Client: The target is a winged helix-turn-helix transcriptional regulator from Pseudonocardiaceae.

Target sequence: MSSEAAGLAAYERVAASIRAAVASGELGPGSRLPGNRDLAQQHGVSLPTLQKAVALLQEEGWLVPRASVGVYVSDDPPKDRPAVTLSDLRRAVVELRTAVSVIEERLDRLEGESNG

Starting antibody Fv, numbered sequentially along each chain: VH: QVQLVESGGGVVRPGRSLRLSCAASGFTFEFYIMNWVRQAPGKGLEWVAYIALSSKNIYYRDSVKGRFTISRDDSKNTLYLQMNSLRTEDTAVYYCARFGQIDTPNGFDINVMDVWGLGTTVTVSS VL: DIVMTQSPLSLSVTPGEPASISCRSSQSVLNEDGLNFLDWYLQKPGHSPQLLIYLASERFSGVPDRFSGSGSGTEYTLKISRVEAEDVGVYYCMQVLHDPYTFGQGTKLEIK

Predicted starting complex, target first:
């Protein structure tokens, strides 16, 4: 695992693995993705983790939902895409800022209660 | 408990606009394809639009294309339908519906409209 | 658009007797994997629709086993082996293979 991959959440590592399989042709254009439970088992992750990875890949254009029918590999997937995108990083930054804000608010309450 | 609640319906004159909202709770909204389905008074069901997890995967029935815009705000767990240039034939109860994922014995997933809201009424009359 | 044609449009049934509703599509809704993308919904009076059957023949969670679906390609049937009072409402078939998705006209089930 590269040093960049070591800093990724589980869903981001799963997304990177699927991206690489699509880019290499291991998962061909237009092919049907296995069901989420089977795919989660294959990657050794929980179902919610797999769902988050699949959602990210749909947002990025690697996977295409056919509404009621299932999820497919895009016929025109993104090219020259890194394992971690700017979108991935922006999302992580937003989540961290939100978590920090919540922690700061809780800390302020605890310090206020101690002083009061 | 999984729940969908529509709002924003009302009585308007032809040519006006309305914005419908569908508030979702009890599930991870961002993982689901969402639909609008409508039902004119005394008539059958009519599918209107869906929006997938990406803004690139949006589809409308032809009669509303160019007038209606489906959108979602995942941070607020809310689905929207912006309805412009309303016509009398748009008069209906509007339902939002979730495409829930079903595992099949074949090892594929499919989606079905497993959860529906209670509907919000839109009346377009002169 | 794929036209979904239901028959009959209205049905009046004695409690405990069977009921059968047909649905015909103007094009096949059988996909390349051998799956029939035909769903059945029930709308009880004053309620939003609820899913009964998906993939032509699969009962949705919590649906009583007196409901069954069959068919393939362009011809589909919903059967209720013993109609109960709670089955009153309007039944819709829906094809979900081809955009735009389309419903049948509905079949109103009433108790005699």
């Amino acid at each position: 695992m590269s040093s960049e991959a070591a800093g990724l959440a589980a869903y981001e590592r799963v997304a990177a693995s699927i991206r690489a399989a699509v880019a290499s042709g291991e998962l061909g254009p237009g092919s049907r993705l296995p069901g989420n439970r089977d795919l989660a088992q294959q990657h050794g992750v929980s179902l919610p983790t797999l769902q988050k990875a699949v959602a990210l890949l749909q947002e990025e254009g690697w996977l295409v939902p056919r509404a009621s029918v299932g999820v497919y590999v895009s016929d025109d997937p993104p090219k020259d895409r890194p394992a971690v995108t700017l979108s991935d990083l922006r999302r992580a930054v937003v989540e961290l800022r939100t978590a920090v804000s919540v922690i700061e608010e809780r800390l302020d309450r605890l310090e206020g209660e101690s002083n009061g | 408990q999984v729940q969908l609640v529509e709002s924003g319906g009302g009585v308007v004159r032809p040519g006006r606009s309305l914005r419908l909202s569908c508030a979702a709770s009890g599930f991870t909204f961002e993982f689901y394809i969402m639909n609008w389905v409508r039902q004119a008074p005394g008539k059958g069901l009519e599918w209107v639009a869906y929006i997938a997890l990406s803004s690139k995967n949006i589809y409308y029935r032809d009669s509303v294309k160019g007038r209606f815009t489906i959108s979602r705000d995942d941070s607020k767990n809310t689905l929207y339908l912006q309805m412009n240039s309303l016509r009398t034939e748009d008069t209906a109860v509007y339902y939002c519906a979730r495409f829930g994922q079903i595992d099949t014995p074949n090892g594929f997933d499919i989606n079905v409209m497993d959860v529906w809201g209670l509907g919000t009424t839109v009346t377009v009359s002169s | 658009d794929i036209v979904m044609t239901q028959s009959p449009l209205s049905l009046s049934v004695t409690p405990g007797e069977p009921a059968s509703i047909s649905c015909r599509s103007s094009q096949s809704v059988l996909n390349e994997d051998g799956l029939n993308f035909l769903d059945w919904y029930l709308q009880k009076p004053g309620h939003s629709p609820q899913l009964l059957i998906y993939l032509a023949s699969e009962r949705f969670s919590g649906v009583p086993d007196r409901f069954s679906g069959s068919g393939s390609g362009t011809e589909y049937t919903l059967k209720i082996s013993r109609v109960e009072a709670e089955d009153v409402g309007v039944y819709y078939c829906m094809q979900v293979l081809h955009d735009p998705y389309t419903f049948g006209q509905g079949t109103k089930l009433e108790i005699k």

Consultant: Every structure and outcome here reflects a computed prediction of the interface rather than a laboratory measurement.

Client: Heavy Gly107 makes a backbone-to-backbone hydrogen bond with target Gly35. Does tyrosine in its place improve predicted binding?

Consultant: No, it is predicted to bind worse, and the antibody can't be placed reliably. This loop probably needs glycine's small size or flexibility. The starting design remains the parent sequence.

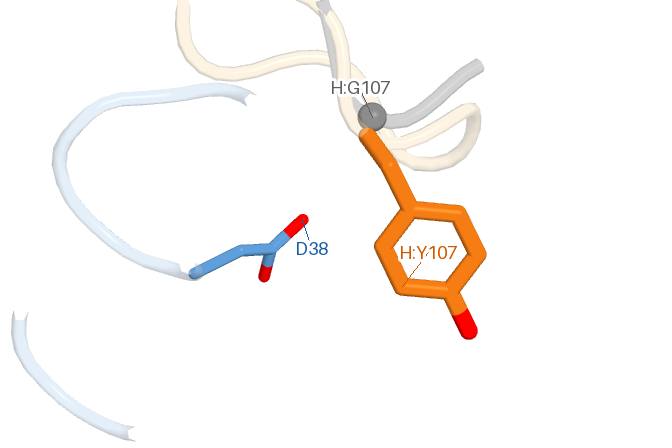
Tyrosine (orange) in place of heavy Gly107 (gray), with target Asp38 (blue). Each close-up shows one of several predicted models, with close polar atoms joined by dashes; the text follows the consensus of the predictions, so the two can differ.

Client: Heavy Phe31 rests against target Gln51 and Lys52. Weaker or stronger with asparagine in its place?

Consultant: Weaker, by prediction, with no dependable pose. A small polar group probably can't cover that helix as the ring does. Phenylalanine stays.

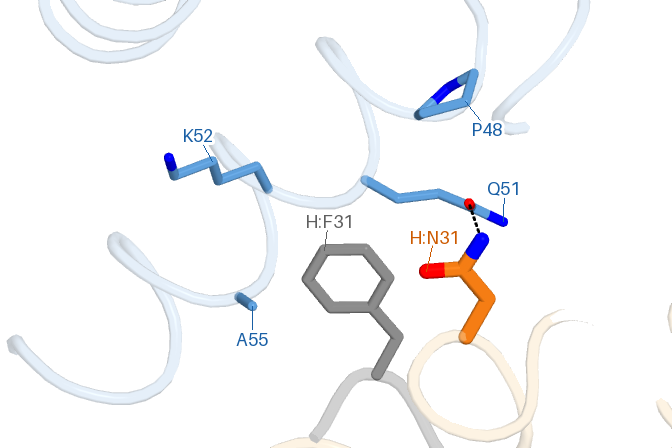
Asparagine in place of heavy Phe31, with target Pro48, Gln51, Lys52 and Ala55.

Client: Heavy Asn57 touches target Pro65. Would you expect tyrosine in its place to destabilise the complex?

Consultant: No, I'd expect a more stable complex. Tyrosine lies against target Val64 and Pro65 and hydrogen-bonds to the Leu63 backbone, while heavy Ser54 gains contact with target Glu59. The ring's reach along the strand probably helps. This mutation joins the parent sequence.

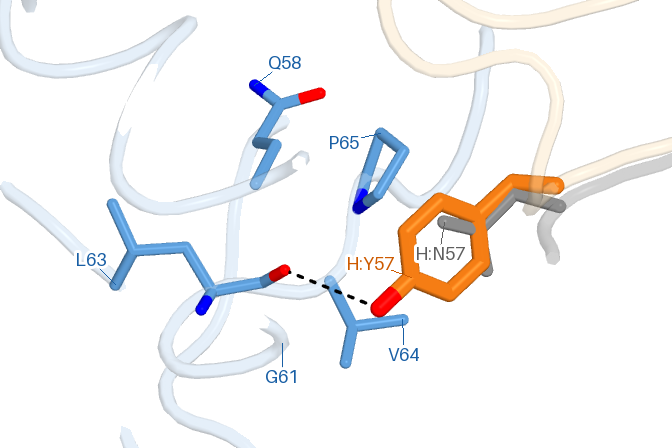
Tyrosine in place of heavy Asn57, with target Leu63, Val64 and Pro65.

Client: Heavy Lys56 only grazes target Gln58 through Gly61. Does serine in its place help?

Consultant: No, modelled binding is worse. Serine contacts target Gln58, and heavy Phe108 adds target Leu33 and Pro34, gains that don't explain the drop. Perhaps lysine's positive charge suits target Glu59 and Glu60. Lysine stays.

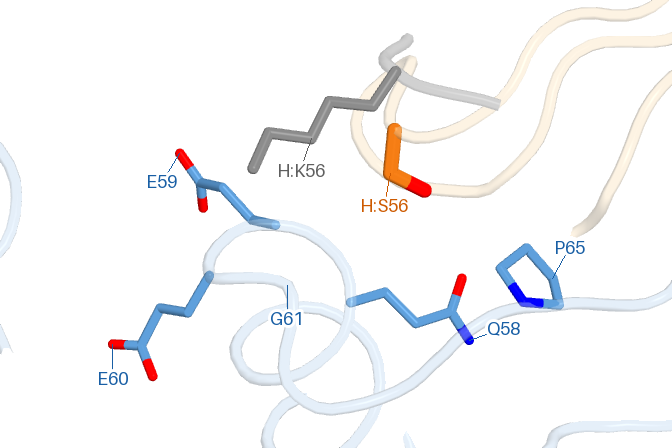
Serine in place of heavy Lys56, with target Gln58, Glu59, Glu60 and Gly61.

Client: Heavy Asn111 hydrogen-bonds to the backbone of target Ala67 and sits against Ser68, bonding with it backbone to backbone. Weaker or stronger with leucine in its place?

Consultant: Far weaker in the prediction, and no trustworthy pose emerges. Leucine is similar in size, but its side chain can't hydrogen-bond, which likely matters beside this loop's exposed backbone. Asparagine stays.

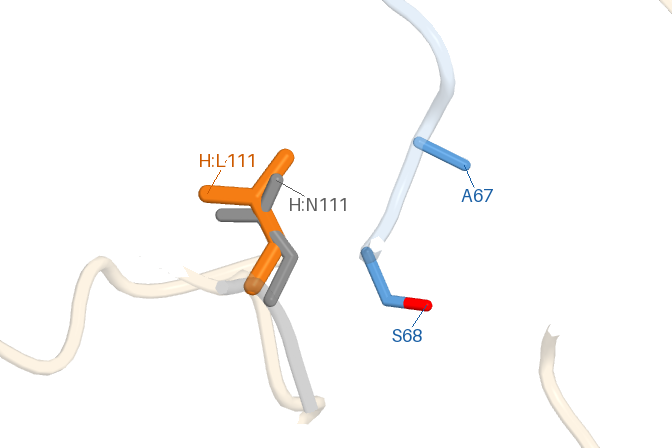
Leucine in place of heavy Asn111, with target Ala67 and Ser68.

Client: Heavy Asp109 touches target Gly35, hydrogen-bonds to the Asn36 backbone, and uses its own backbone to bond with target Arg32. Would lysine in its place destabilise the complex?

Consultant: Yes, the predicted destabilisation is large, and the pose becomes uncertain. Aspartate can accept a hydrogen bond from a backbone amide and lysine's side chain cannot. Target Arg32 and Arg37 may also repel the positive charge. The mutation is dropped.

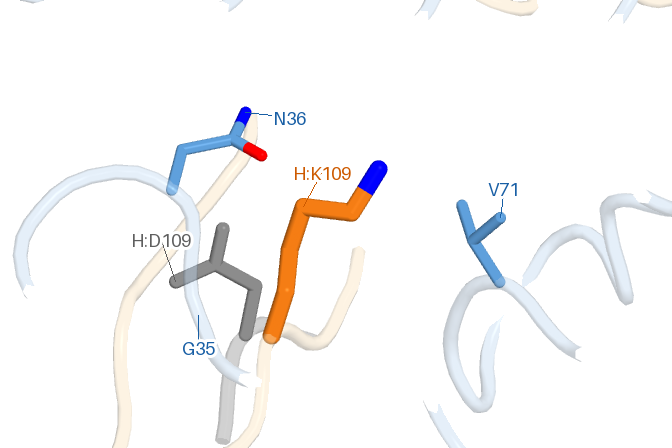
Lysine in place of heavy Asp109, with target Gly35, Asn36 and Val71.

Client: Heavy Tyr50 presses against target Ala67. Does glutamate in its place raise predicted binding?

Consultant: No, it is predicted to bind far worse, with no reliable arrangement to inspect. Alanine's methyl group probably favors an aromatic wall over a charge that is costly to bury. Tyrosine stays.

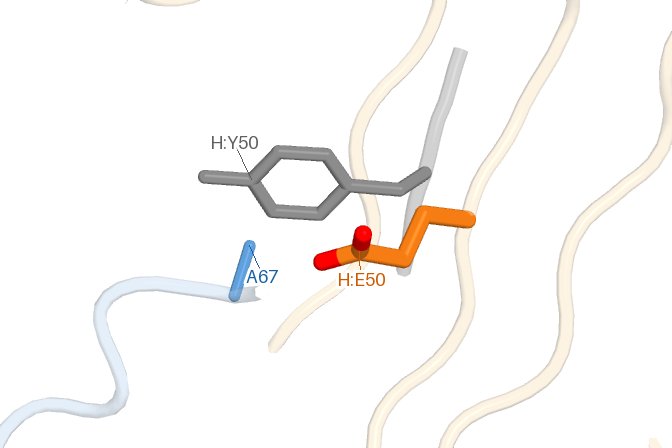
Glutamate in place of heavy Tyr50, with target Ala67.

Client: Heavy Leu53 contacts target Ala55. Weaker or stronger with glutamine in its place?

Consultant: Neither, as predicted binding is about the same. Glutamine only brushes target Gln58 and Pro65, suggesting that leucine's contact isn't essential. This round leaves the parent sequence unchanged.

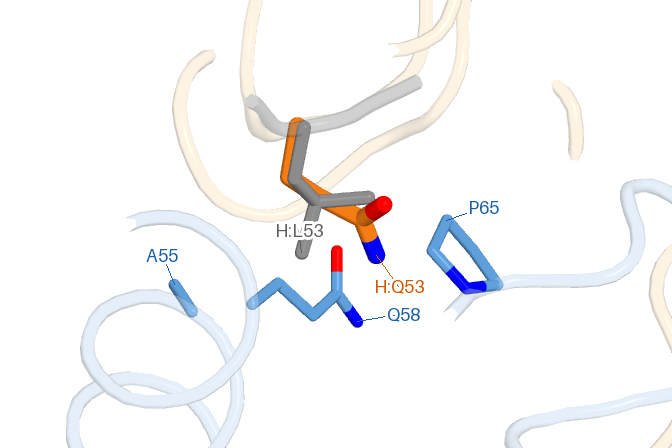
Glutamine in place of heavy Leu53, with target Ala55, Gln58 and Pro65.

Client: Heavy Ser54 touches and hydrogen-bonds to target Glu59. Would you expect glycine in its place to destabilise the complex?

Consultant: No, the modelled complex is stabilised. Glycine hardly reaches target Ala55 and Glu59, while heavy Lys56 settles against target Gly61. Losing a hydrogen bond doesn't explain a gain, but glycine may let the loop sit more comfortably beside the helix. The mutation carries forward.

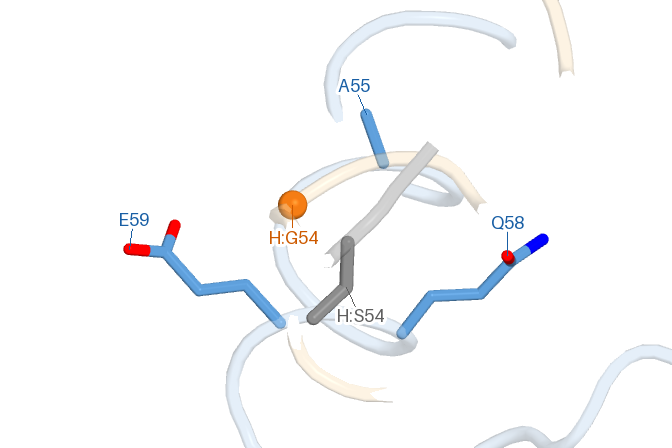
Glycine in place of heavy Ser54, with target Ala55, Gln58 and Glu59.

Client: Light Asn31 has only glancing contact with target Arg32 and Val69. Does histidine in its place help?

Consultant: Yes, predicted binding goes up. Histidine lies against target Val69 and hydrogen-bonds to Tyr72. Heavy Phe99 shifts from target Ser68 to Ala67, heavy Asn111 also closes on Ala67, and heavy Phe108 gains target Leu33. A ring that can hydrogen-bond probably fills space that asparagine leaves open. Histidine enters the parent sequence.

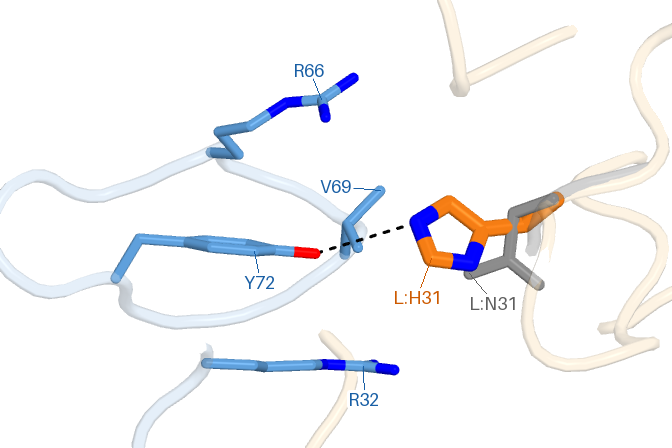
Histidine in place of light Asn31, the old binder overlaid on the new pose, with target Arg32, Val69 and Tyr72.

Client: Heavy Tyr57 now touches target Gly61, Val64 and Pro65. Weaker or stronger with threonine in its place?

Consultant: Weaker, as modelled. Threonine keeps only Pro65. Heavy Ile33 also reaches that proline, but heavy Phe31 loses target Pro48. Like asparagine, threonine seems too short to cover the strand, so tyrosine stays.

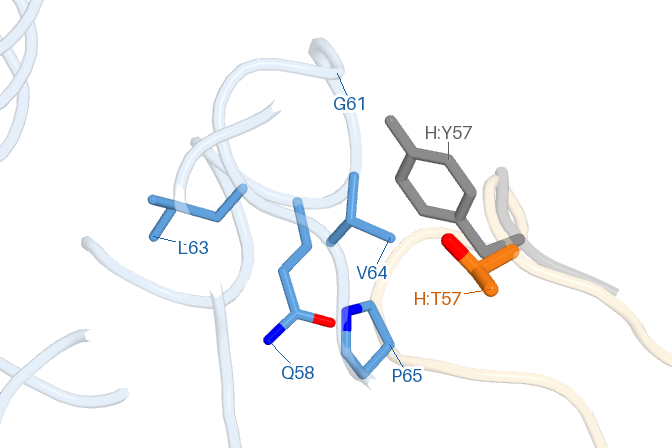
Threonine in place of heavy Tyr57, with target Gly61, Val64 and Pro65.

Client: Light His31 contacts target Val69 and bonds to Tyr72. Would tryptophan in its place destabilise the complex?

Consultant: No, predicted stability stays about the same. Tryptophan keeps both interactions and adds contact with target Arg66. Either hydrogen-bonding ring apparently suffices, with little benefit from extra bulk. Histidine stays.

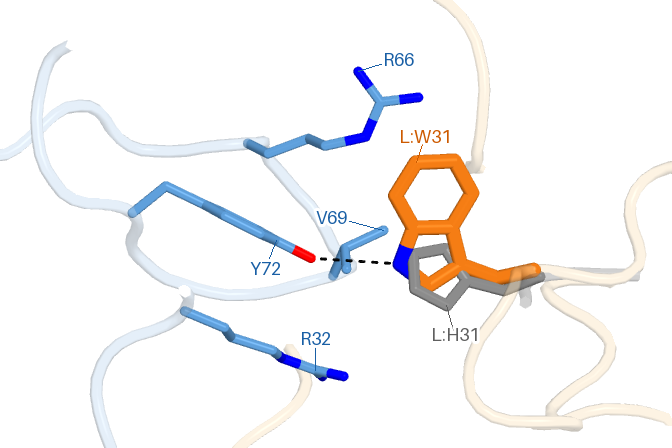
Tryptophan in place of light His31, with target Arg66, Val69 and Tyr72.

Client: Heavy Gln101 hydrogen-bonds to target Asn36. Does histidine in its place improve things?

Consultant: No, computed binding is about the same. Histidine loses that bond and just skims target Gln51, while heavy Glu30 gains a salt bridge with target Lys52. The changes may offset each other. Glutamine stays.

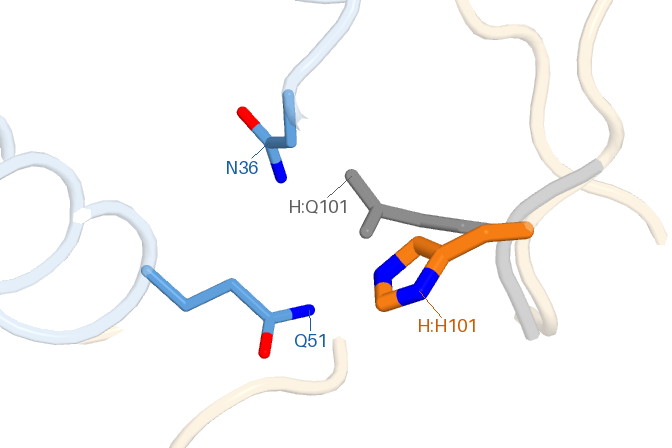
Histidine in place of heavy Gln101, with target Asn36 and Gln51.

Client: Heavy Gly54 scarcely meets target Glu59. Weaker or stronger with arginine in its place?

Consultant: Weaker, by prediction. Arginine touches target Ala55 and forms a salt bridge with Glu59, and heavy Tyr57 bonds to the target Leu63 backbone. However, heavy Ala52 loses target Pro65, and heavy Lys56 trades target Gly61 for Gln58. Since glycine beats both serine and arginine, loop fit probably matters more than bonding to Glu59. Glycine stays.

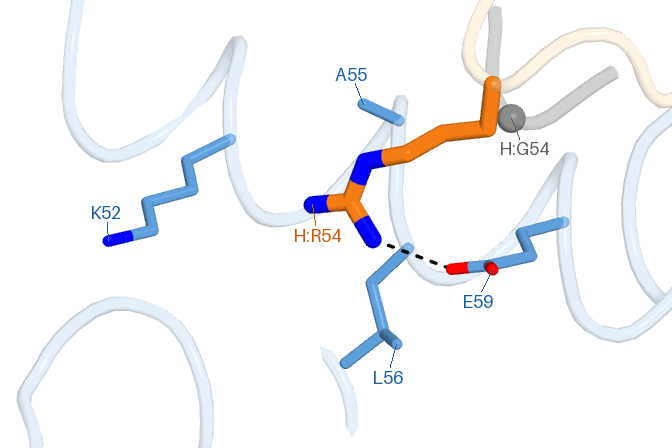
Arginine in place of heavy Gly54, with target Ala55 and Glu59.

Client: Which design comes out best overall?

Consultant: The one with tyrosine in place of heavy Asn57, glycine in place of heavy Ser54 and histidine in place of light Asn31. It is predicted to be far better than the start, with moderate confidence in its interface.

Final sequence: VH: QVQLVESGGGVVRPGRSLRLSCAASGFTFEFYIMNWVRQAPGKGLEWVAYIALGSKYIYYRDSVKGRFTISRDDSKNTLYLQMNSLRTEDTAVYYCARFGQIDTPNGFDINVMDVWGLGTTVTVSS VL: DIVMTQSPLSLSVTPGEPASISCRSSQSVLHEDGLNFLDWYLQKPGHSPQLLIYLASERFSGVPDRFSGSGSGTEYTLKISRVEAEDVGVYYCMQVLHDPYTFGQGTKLEIK

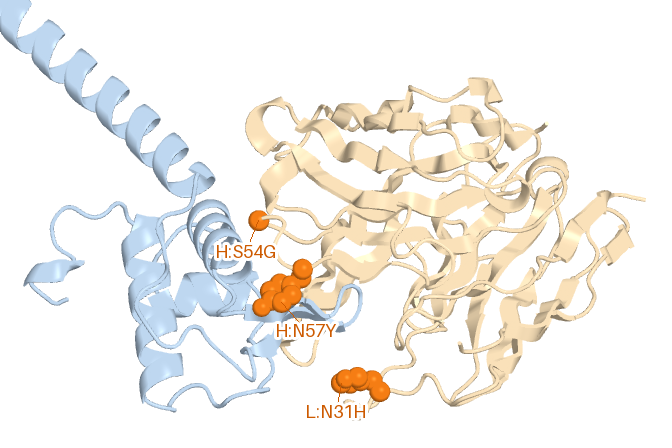
The final complex, target pale blue and binder pale orange, with side chains that differ from the start as orange spheres.

Client: What does this target want from a binder?

Consultant: The predictions favor surrounding target Ala67 and Ser68 with aromatic rings and partners for their backbone, notably heavy Tyr50 and Asn111. Near target Gly35 and Asn36, they favor a small heavy Gly107 and an acidic heavy Asp109. Heavy Asp103 and light Asp33 form salt bridges with target Arg37 and Arg32 respectively, though no round tests them.

Rings are also favored at heavy 31 against the helix, at heavy 57 along the strand, and at light 31, where histidine or tryptophan can bond to target Tyr72. Glycine fares best at heavy 54, and lysine beats serine at heavy 56. Heavy 53 and 101 each tolerate the one substitution tried.

The predictions argue most strongly against glutamate at heavy 50, lysine at heavy 109 and leucine at heavy 111. They also disfavor shrinking the rings at heavy 31 and 57, or adding bulk at heavy 54 or 107, even when, as at 54, it brings a salt bridge.